# Nanobody variants against a DUF433 domain-containing protein from Planctomycetota

Target sequence: MTERITSDPQVCGGEPCIKGTRIPIRIILSHIAAGKDCATIVKQLPRIQKKDIIACLEYAAYLATEKSVL

Starting nanobody, numbered sequentially along the chain: QVQLQESGGGLVQAGGSLRLSCKASGIISSNILMTWYRQAPGKERELVALIFKGFPPNTVDSVKGRFTISRDNVQNTVYLEMNNLKPEDTAVYYCNALDIRSRVNYWGQGTQVTVSS

The two are predicted to dock like this:
């Protein structure tokens, strides 16, 4: 799950990002929330793979478990 | 708000199959990530599978090839097909609905799955 996501203080200020990029998962989740499918996201962010997008969804699910209600 | 009701749990012999259902009612948006979790006694709750509209469904490695998540948008129901069940799959299974935009989530009450050897 987290193998594709990193939280390095020297990268994006410690914000969770796709490993090997400077793209925060927040950006990926905003594309998803806007209704874009995998193919569209990959086309618009060519450094991102389909597996990275799934990892972002897994990360969102994980946060829901840690915070029962936001 | 969303209410979730799991069903389909029970006792099954190793190698057997079960299909869990999670019926959602209430106001359901298109931004809902549906997830199955499980929790065995004395262990932390763990993610099993997830499904989001327009994206491939995904299962974790430990159940890949044995479990399949699917969704019926007409019935507002998410399913977890569990095949080749093993004693280590014994747990309470929970469904969760997460609104990706608002970050609000809802939990079901859970359904017990017990796999005997």
């Amino acid at each position: 799950m987290t193998e594709r996501i990193t939280s390095d203080p020297q990268v994006c200020g410690g914000e969770p990002c796709i490993k090997g990029t400077r793209i925060p998962i927040r950006i990926i989740l905003s594309h998803i929330a806007a209704g874009k499918d995998c193919a569209t996201i990959v086309k618009q962010l060519p450094r991102i793979q389909k597996k990275d997008i799934i990892a972002c969804l897994e990360y969102a699910a994980y946060l829901a478990t840690e915070k029962s209600v936001l | 708000q969303v209410q979730l009701q799991e069903s389909g749990g029970g006792l099954v012999q190793a190698g057997g199959s079960l299909r869990l259902s999670c019926k959602a009612s209430g106001i359901i948006s298109s931004n809902i990530l549906m997830t199955w979790y499980r929790q065995a006694p004395g262990k932390e709750r763990e993610l099993v599978a997830l499904i989001f509209k327009g994206f491939p469904p995904n299962t974790v490695d430990s159940v890949k090839g044995r479990f399949t998540i699917s969704r019926d948008n007409v019935q507002n129901t998410v399913y977890l097909e569990m095949n080749n069940l093993k004693p280590e799959d014994t747990a309470v299974y929970y469904c969760n609905a997460l609104d990706i935009r608002s970050r609000v989530n809802y939990w079901g009450q859970g359904t017990q799955v017990t796999v005997s050897s």

All structures and binding outcomes here are computed predictions, with no experimental measurements behind them.

## 1. R101L

With R101L, predicted binding comes out about equal to that of the starting design, which remains the running best. In CDR3, R101 hydrogen-bonds to the backbone of target A33, whereas leucine packs against that residue. Binder L98 also loses contact with target A64. The polar and nonpolar contacts appear roughly interchangeable here.

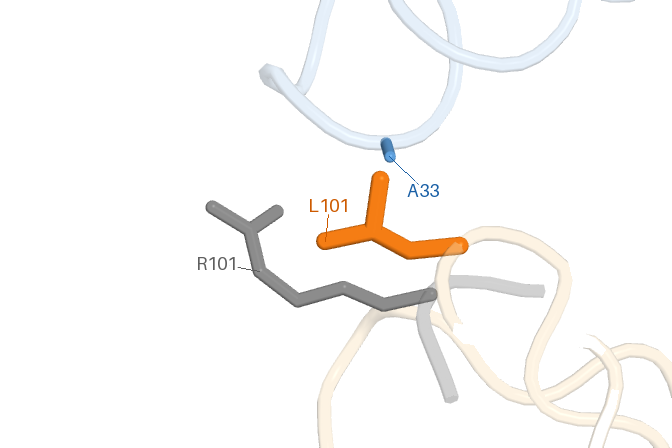
R101L beside target A33, with the old side chain gray, the new one orange and target residues blue. In every panel, a dashed line is a polar contact in that particular model; some don't hold up in repeat predictions, and the text doesn't count them.

## 2. N58H/I100F

Bearing N58H/I100F, the binder is predicted to bind with essentially unchanged strength, and neither substitution is kept. In CDR2, histidine preserves the asparagine's packing on target I54 and hydrogen bond to target E58, and adds packing on E58. In CDR3, F100 leaves target A33 for a hydrophobic patch of L29, I32, L57 and A60. Binder G54 and P56 gain contacts with target C38, but the loss of the R101 hydrogen bond and of binder L33's contact with target A61 may offset these gains.

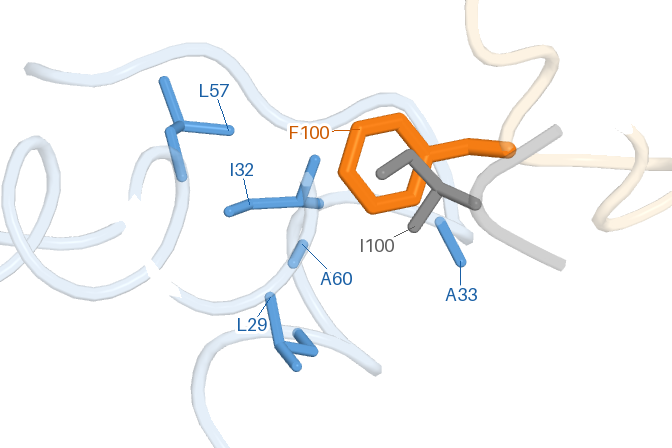
I100F with target L29, I32, A33, L57 and A60.

## 3. N58H/L98Q

N58H/L98Q is a probable improvement in the models and becomes the running best. H58 makes the same contacts as in variant 2. In CDR3, L98 packs on target A60 and A64; glutamine retains the A60 contact and hydrogen-bonds to its backbone, while framework W107 now packs on A64. An amide can plausibly reach the backbone because alanine shields it so little, although neither substitution is tested alone.

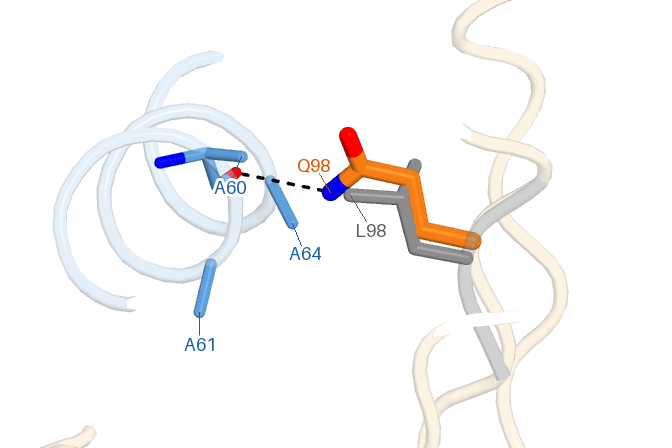
L98Q with target A60, A61 and A64.

## 4. L33F/L50G/F55Y

Swapping in L33F/L50G/F55Y is expected to leave a far weaker binder, and the set is discarded. In the running best, L33 of CDR1 and L50 and F55 of CDR2 all pack on target L57, among other residues. The variant cannot be placed reliably on the target, so its contacts are unknown. Added bulk at 33, a missing side chain at 50 and a hydroxyl at 55 could each disturb this cluster.

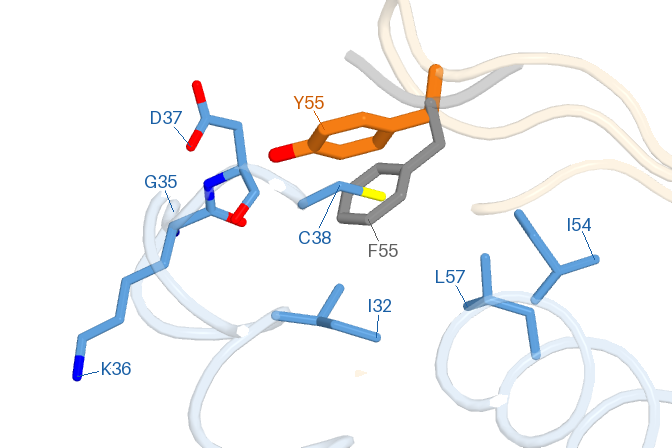
F55Y in an overlay of the two designs, near target I32, D37, C38, I54 and L57.

## 5. I28T/N31V/I100M

With I28T/N31V/I100M in place, the binder outperforms the running best in the predictions, and all three substitutions are carried forward. Position 28 in CDR1 makes no consistent target contact before or after. Nearby, N31 packs on target A33, whereas valine only grazes I32, A33 and G35. M100 shifts from target A33 to I32 and A60, while binder F55 lets go of I32. Flexible, nonpolar methionine may fit this patch well, but its contribution is not isolated.

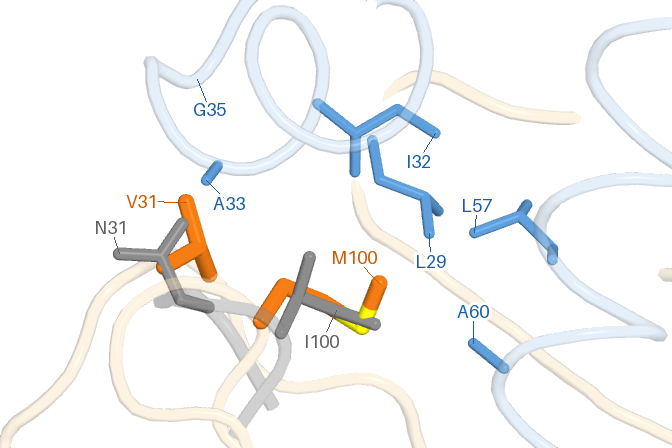
I100M and N31V with target L29, I32, A33, G35, L57 and A60.

## 6. L50Q/F52N/R103H

Against the running best, L50Q/F52N/R103H is predicted to be weaker and is not retained. Originally, L50 packs on target L57 and E58, F52 packs on I32 and L57, and R103 of CDR3 only brushes L29. The variant docks differently: Q50 contacts target P9 and hydrogen-bonds to the G13 backbone, N52 hydrogen-bonds to S7 and the G14 backbone, and H103 skims E15 and R26. Making two hydrophobic CDR2 residues polar probably removes much of what holds the binder on the original face.

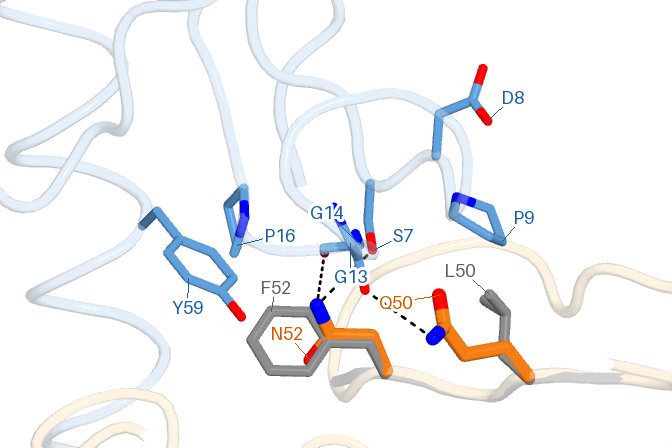
L50Q and F52N in an overlay of the two designs, near target S7, D8, P9, G13, G14, P16 and Y59.

## 7. R103G/N105G

With R103G/N105G, computed binding comes out weaker than for the running best, which stands. N105 packs on target A64, but the two glycines make only glancing contacts, G103 with target K67 and G105 with V69. Binder Y106 gains packing on V69, while Q98 loses packing on target A60. Lost side-chain contact and a more flexible CDR3 are both plausible costs.

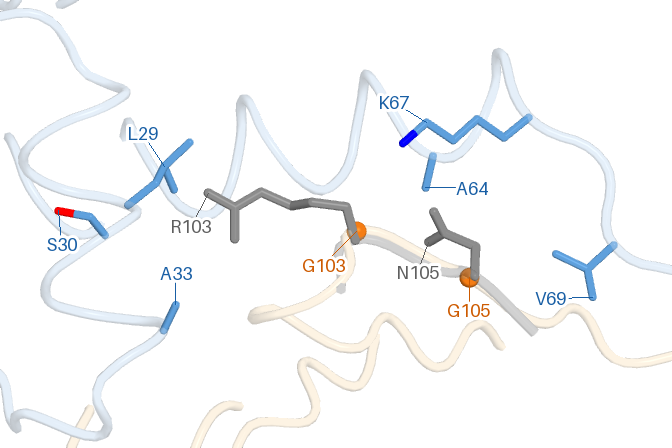
N105G and R103G with target L29, S30, A33, A64, K67 and V69.

## 8. F55L

Bearing F55L, the binder is predicted to bind more strongly and becomes the running best. Phenylalanine packs on target D37, C38, I53, I54 and L57; leucine keeps C38, I53 and I54 and adds K50. Its neighbors also engage: F52 reaches target C38, the G54 backbone hydrogen-bonds to target K50, and P56 packs on target I54. The smaller hydrophobic side chain may let CDR2 settle more snugly, outweighing the packing that Q98 and M100 lose on target A60 and W107 loses on target T65.

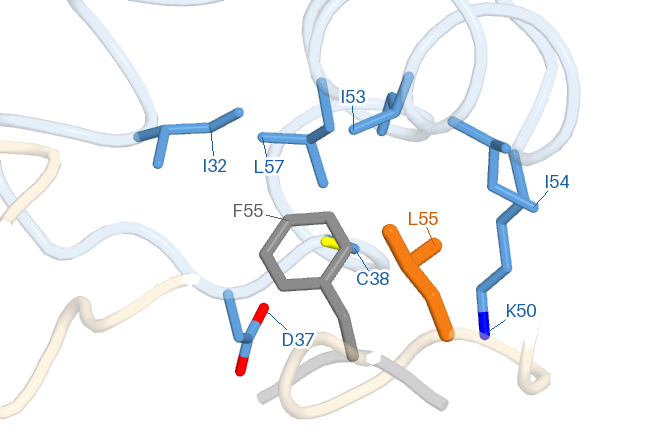
F55L with target I32, D37, C38, K50, I53, I54 and L57.

## 9. L50I/F52P

L50I/F52P is a probable severe impairment, with no dependable binding mode predicted, and is dropped. L50 normally rests on target L57 and E58, and F52 on I32, C38 and L57. Proline removes the aromatic ring and a backbone hydrogen-bond donor, which could distort CDR2, although the isoleucine may also contribute.

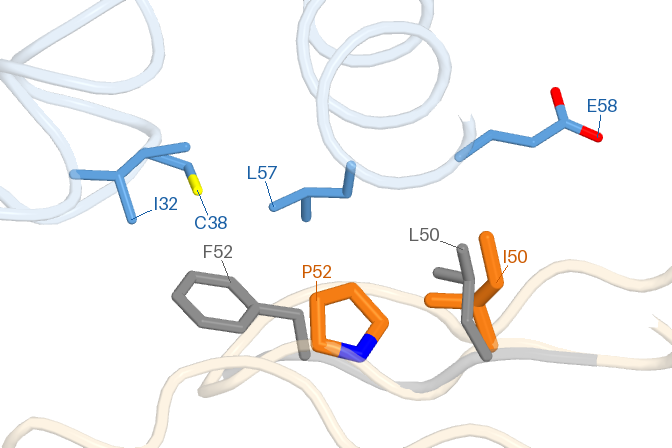
F52P and L50I in an overlay of the two designs, near target I32, C38, L57 and E58.

## 10. G54Y/Q98F/M100V

Swapping in G54Y/Q98F/M100V is expected to leave a much weaker binder, so the running best is unchanged. The substitutions affect G54, whose backbone hydrogen-bonds to target K50; Q98, which bonds to the target A60 backbone; and M100, which now packs on target I32 and L57. No trustworthy complex emerges. Tyrosine may strain the CDR2 turn, phenylalanine cannot supply the amide's hydrogen bond, and valine has less reach, but these effects cannot be separated.

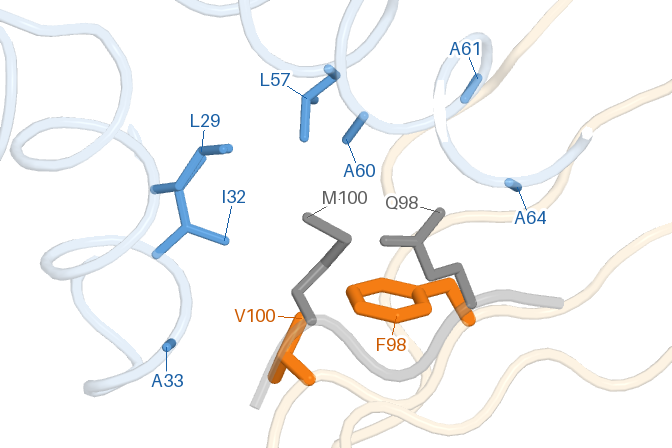
M100V and Q98F in an overlay of the two designs, near target L29, I32, A33, L57, A60, A61 and A64.

## 11. L50I/F52V

With L50I/F52V in place, the binder underperforms the running best in the models, and the pair is set aside. I50 keeps leucine's contacts with target L57 and E58, while V52 keeps I32 and L57 but loses C38. Binder L55 moves toward target I32 and D37, both it and G54 lose target K50, and binder L33 loses target L57. Valine may be too short to brace CDR2. Because L50I is shared with variant 9, that variant's steeper decline points to the proline.

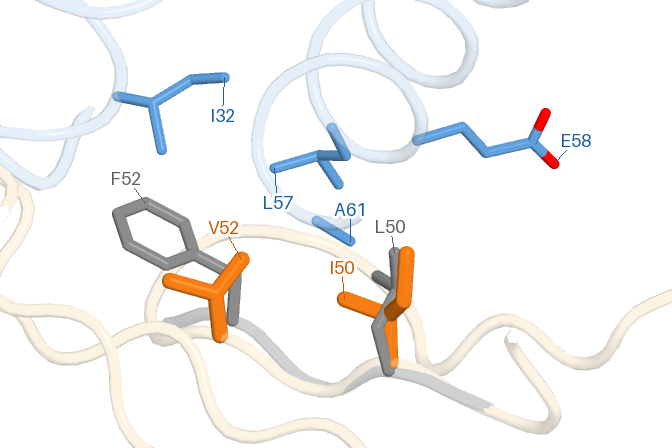
F52V and L50I in an overlay of the two designs, near target I32, L57, E58 and A61.

## 12. L55P

Compared with the running best, L55P is predicted to be far weaker and is not kept. Leucine packs on target C38, K50, I53 and I54, whereas the proline variant finds no convincing position on the target. Proline probably both underfills this site and restricts the backbone of the CDR2 turn.

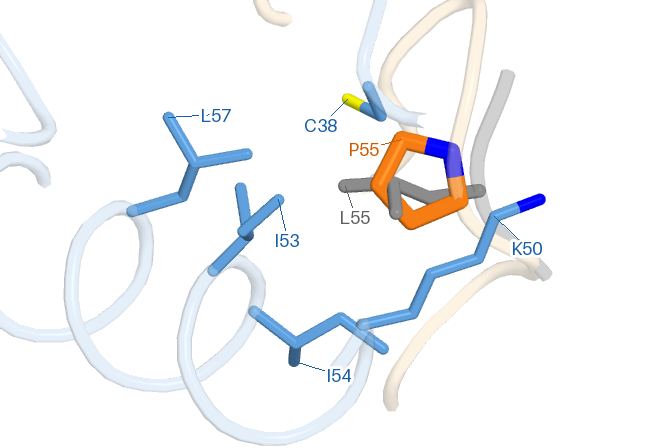
L55P in an overlay of the two designs, near target C38, K50, I53, I54 and L57.

## 13. T35N/L55R

With T35N/L55R, predicted binding comes out much weaker, and the running best stays. The complex is too uncertain to assign contacts. T35 of CDR1 only grazes target A61, while L55 fills a largely hydrophobic site. Arginine would bring positive charge into that site beside target K50, a plausible penalty, though a structural effect of T35N cannot be excluded.

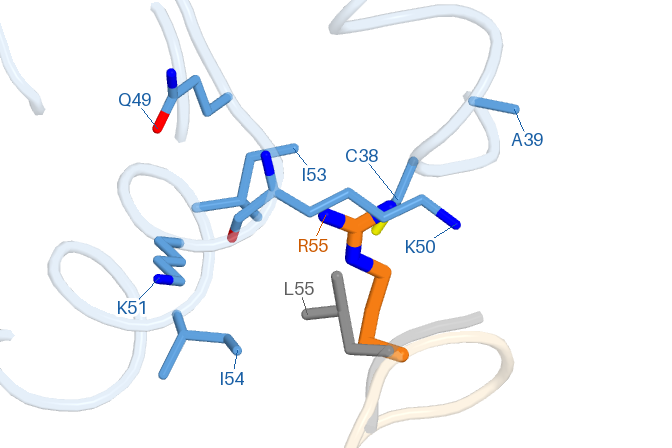
L55R in an overlay of the two designs, near target C38, A39, Q49, K50, K51, I53 and I54.

## 14. L33Y

Bearing L33Y, the binder is predicted to bind far less strongly, so leucine stays. Tyrosine retains the packing on target L57 and adds a hydrogen bond to its backbone. Binder M100 loses L57, while R101 gains packing on target A33. These changes do not explain so large a decline, although the ring may crowd the center of the interface.

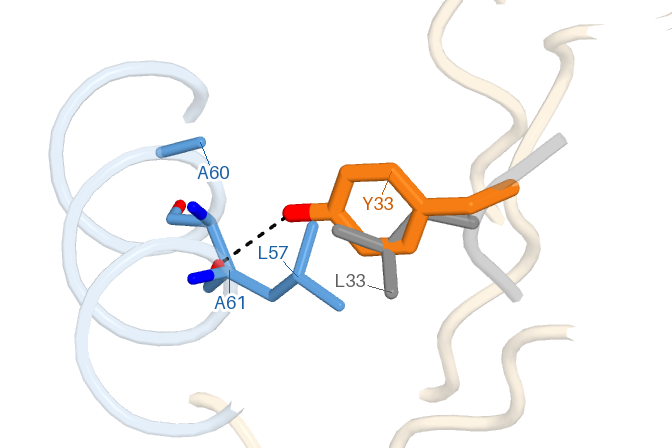
L33Y with target L57, A60 and A61.

## 15. R101K

R101K is a probable wash in the predictions and is not adopted. Lysine keeps the positive charge but trades the hydrogen bond to the target A33 backbone for packing on that residue. Together with variant 1, this suggests that neither the bond nor the charge is essential.

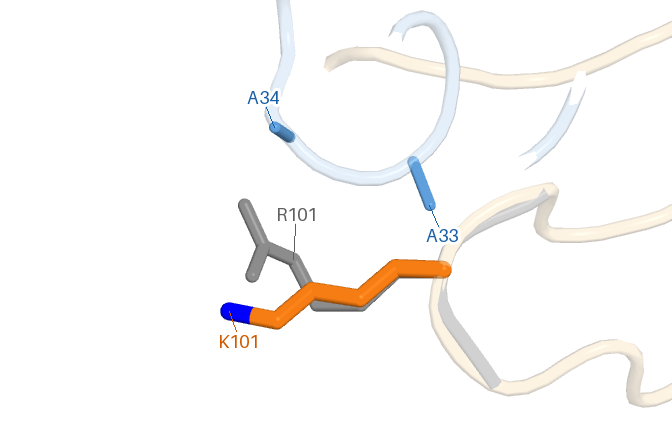
R101K with target A33 and A34.

## 16. L55A

Swapping in L55A is expected to leave a weaker binder, and leucine is retained. Alanine only brushes target C38, I54 and L57, in place of leucine's packing on C38, K50, I53 and I54. Binder G54 switches its hydrogen bond from target K50 to the C38 backbone, F52 loses C38, and M100 loses target L57. Renewed packing by Q98 and W107 apparently cannot compensate for an underfilled site.

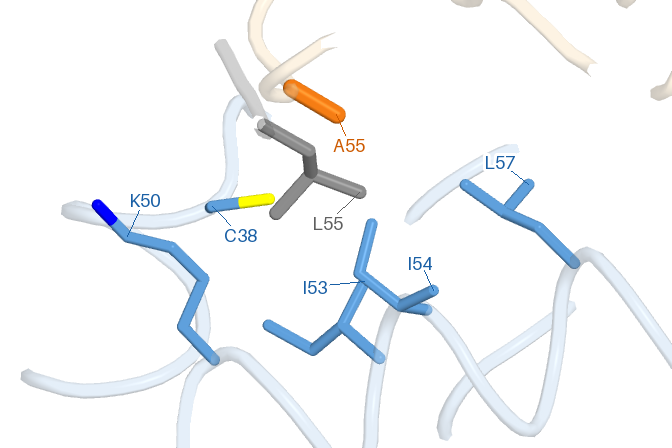
L55A with target C38, K50, I53, I54 and L57.

## Final design and what the predictions favor

The best design overall is variant 8, carrying I28T/N31V/F55L/N58H/L98Q/I100M. It is predicted to bind far better than the starting nanobody, through a confidently modelled interface.

Final sequence: QVQLQESGGGLVQAGGSLRLSCKASGITSSVILMTWYRQAPGKERELVALIFKGLPPHTVDSVKGRFTISRDNVQNTVYLEMNNLKPEDTAVYYCNAQDMRSRVNYWGQGTQVTVSS

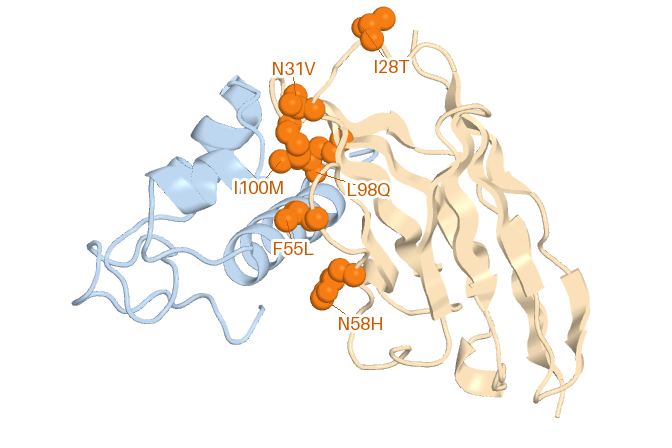
The final complex, with the target pale blue, the binder pale orange and side chains that differ from the start as orange spheres.

The predictions favor hydrophobic side chains of well-matched size against the target's helices. Binder L33, L50, F52 and M100 converge on target L57, with F52 and M100 also covering I32. At binder position 55, which faces target C38, K50, I53 and I54, leucine is preferred over the larger phenylalanine, the smaller alanine and proline. Binder P56 and H58 add packing on target I54.

Polar contacts mostly address the target backbone, with Y37 bonding to A61, Q98 to A60 and R101 to A33, although position 101 tolerates leucine or lysine. The binder's G54 backbone also bonds to target K50. Framework Y37, R45, L47 and W107, together with N105 of CDR3, extend the interface along target E58 to S68.

The clearest changes to avoid are tyrosine at binder position 33 and proline or alanine at 55. Combined substitutions also argue, less directly, against polar or small residues at 50 and 52, proline at 52, arginine at 55 and paired glycines at 103 and 105. An added hydrogen bond is no guarantee of stronger predicted binding.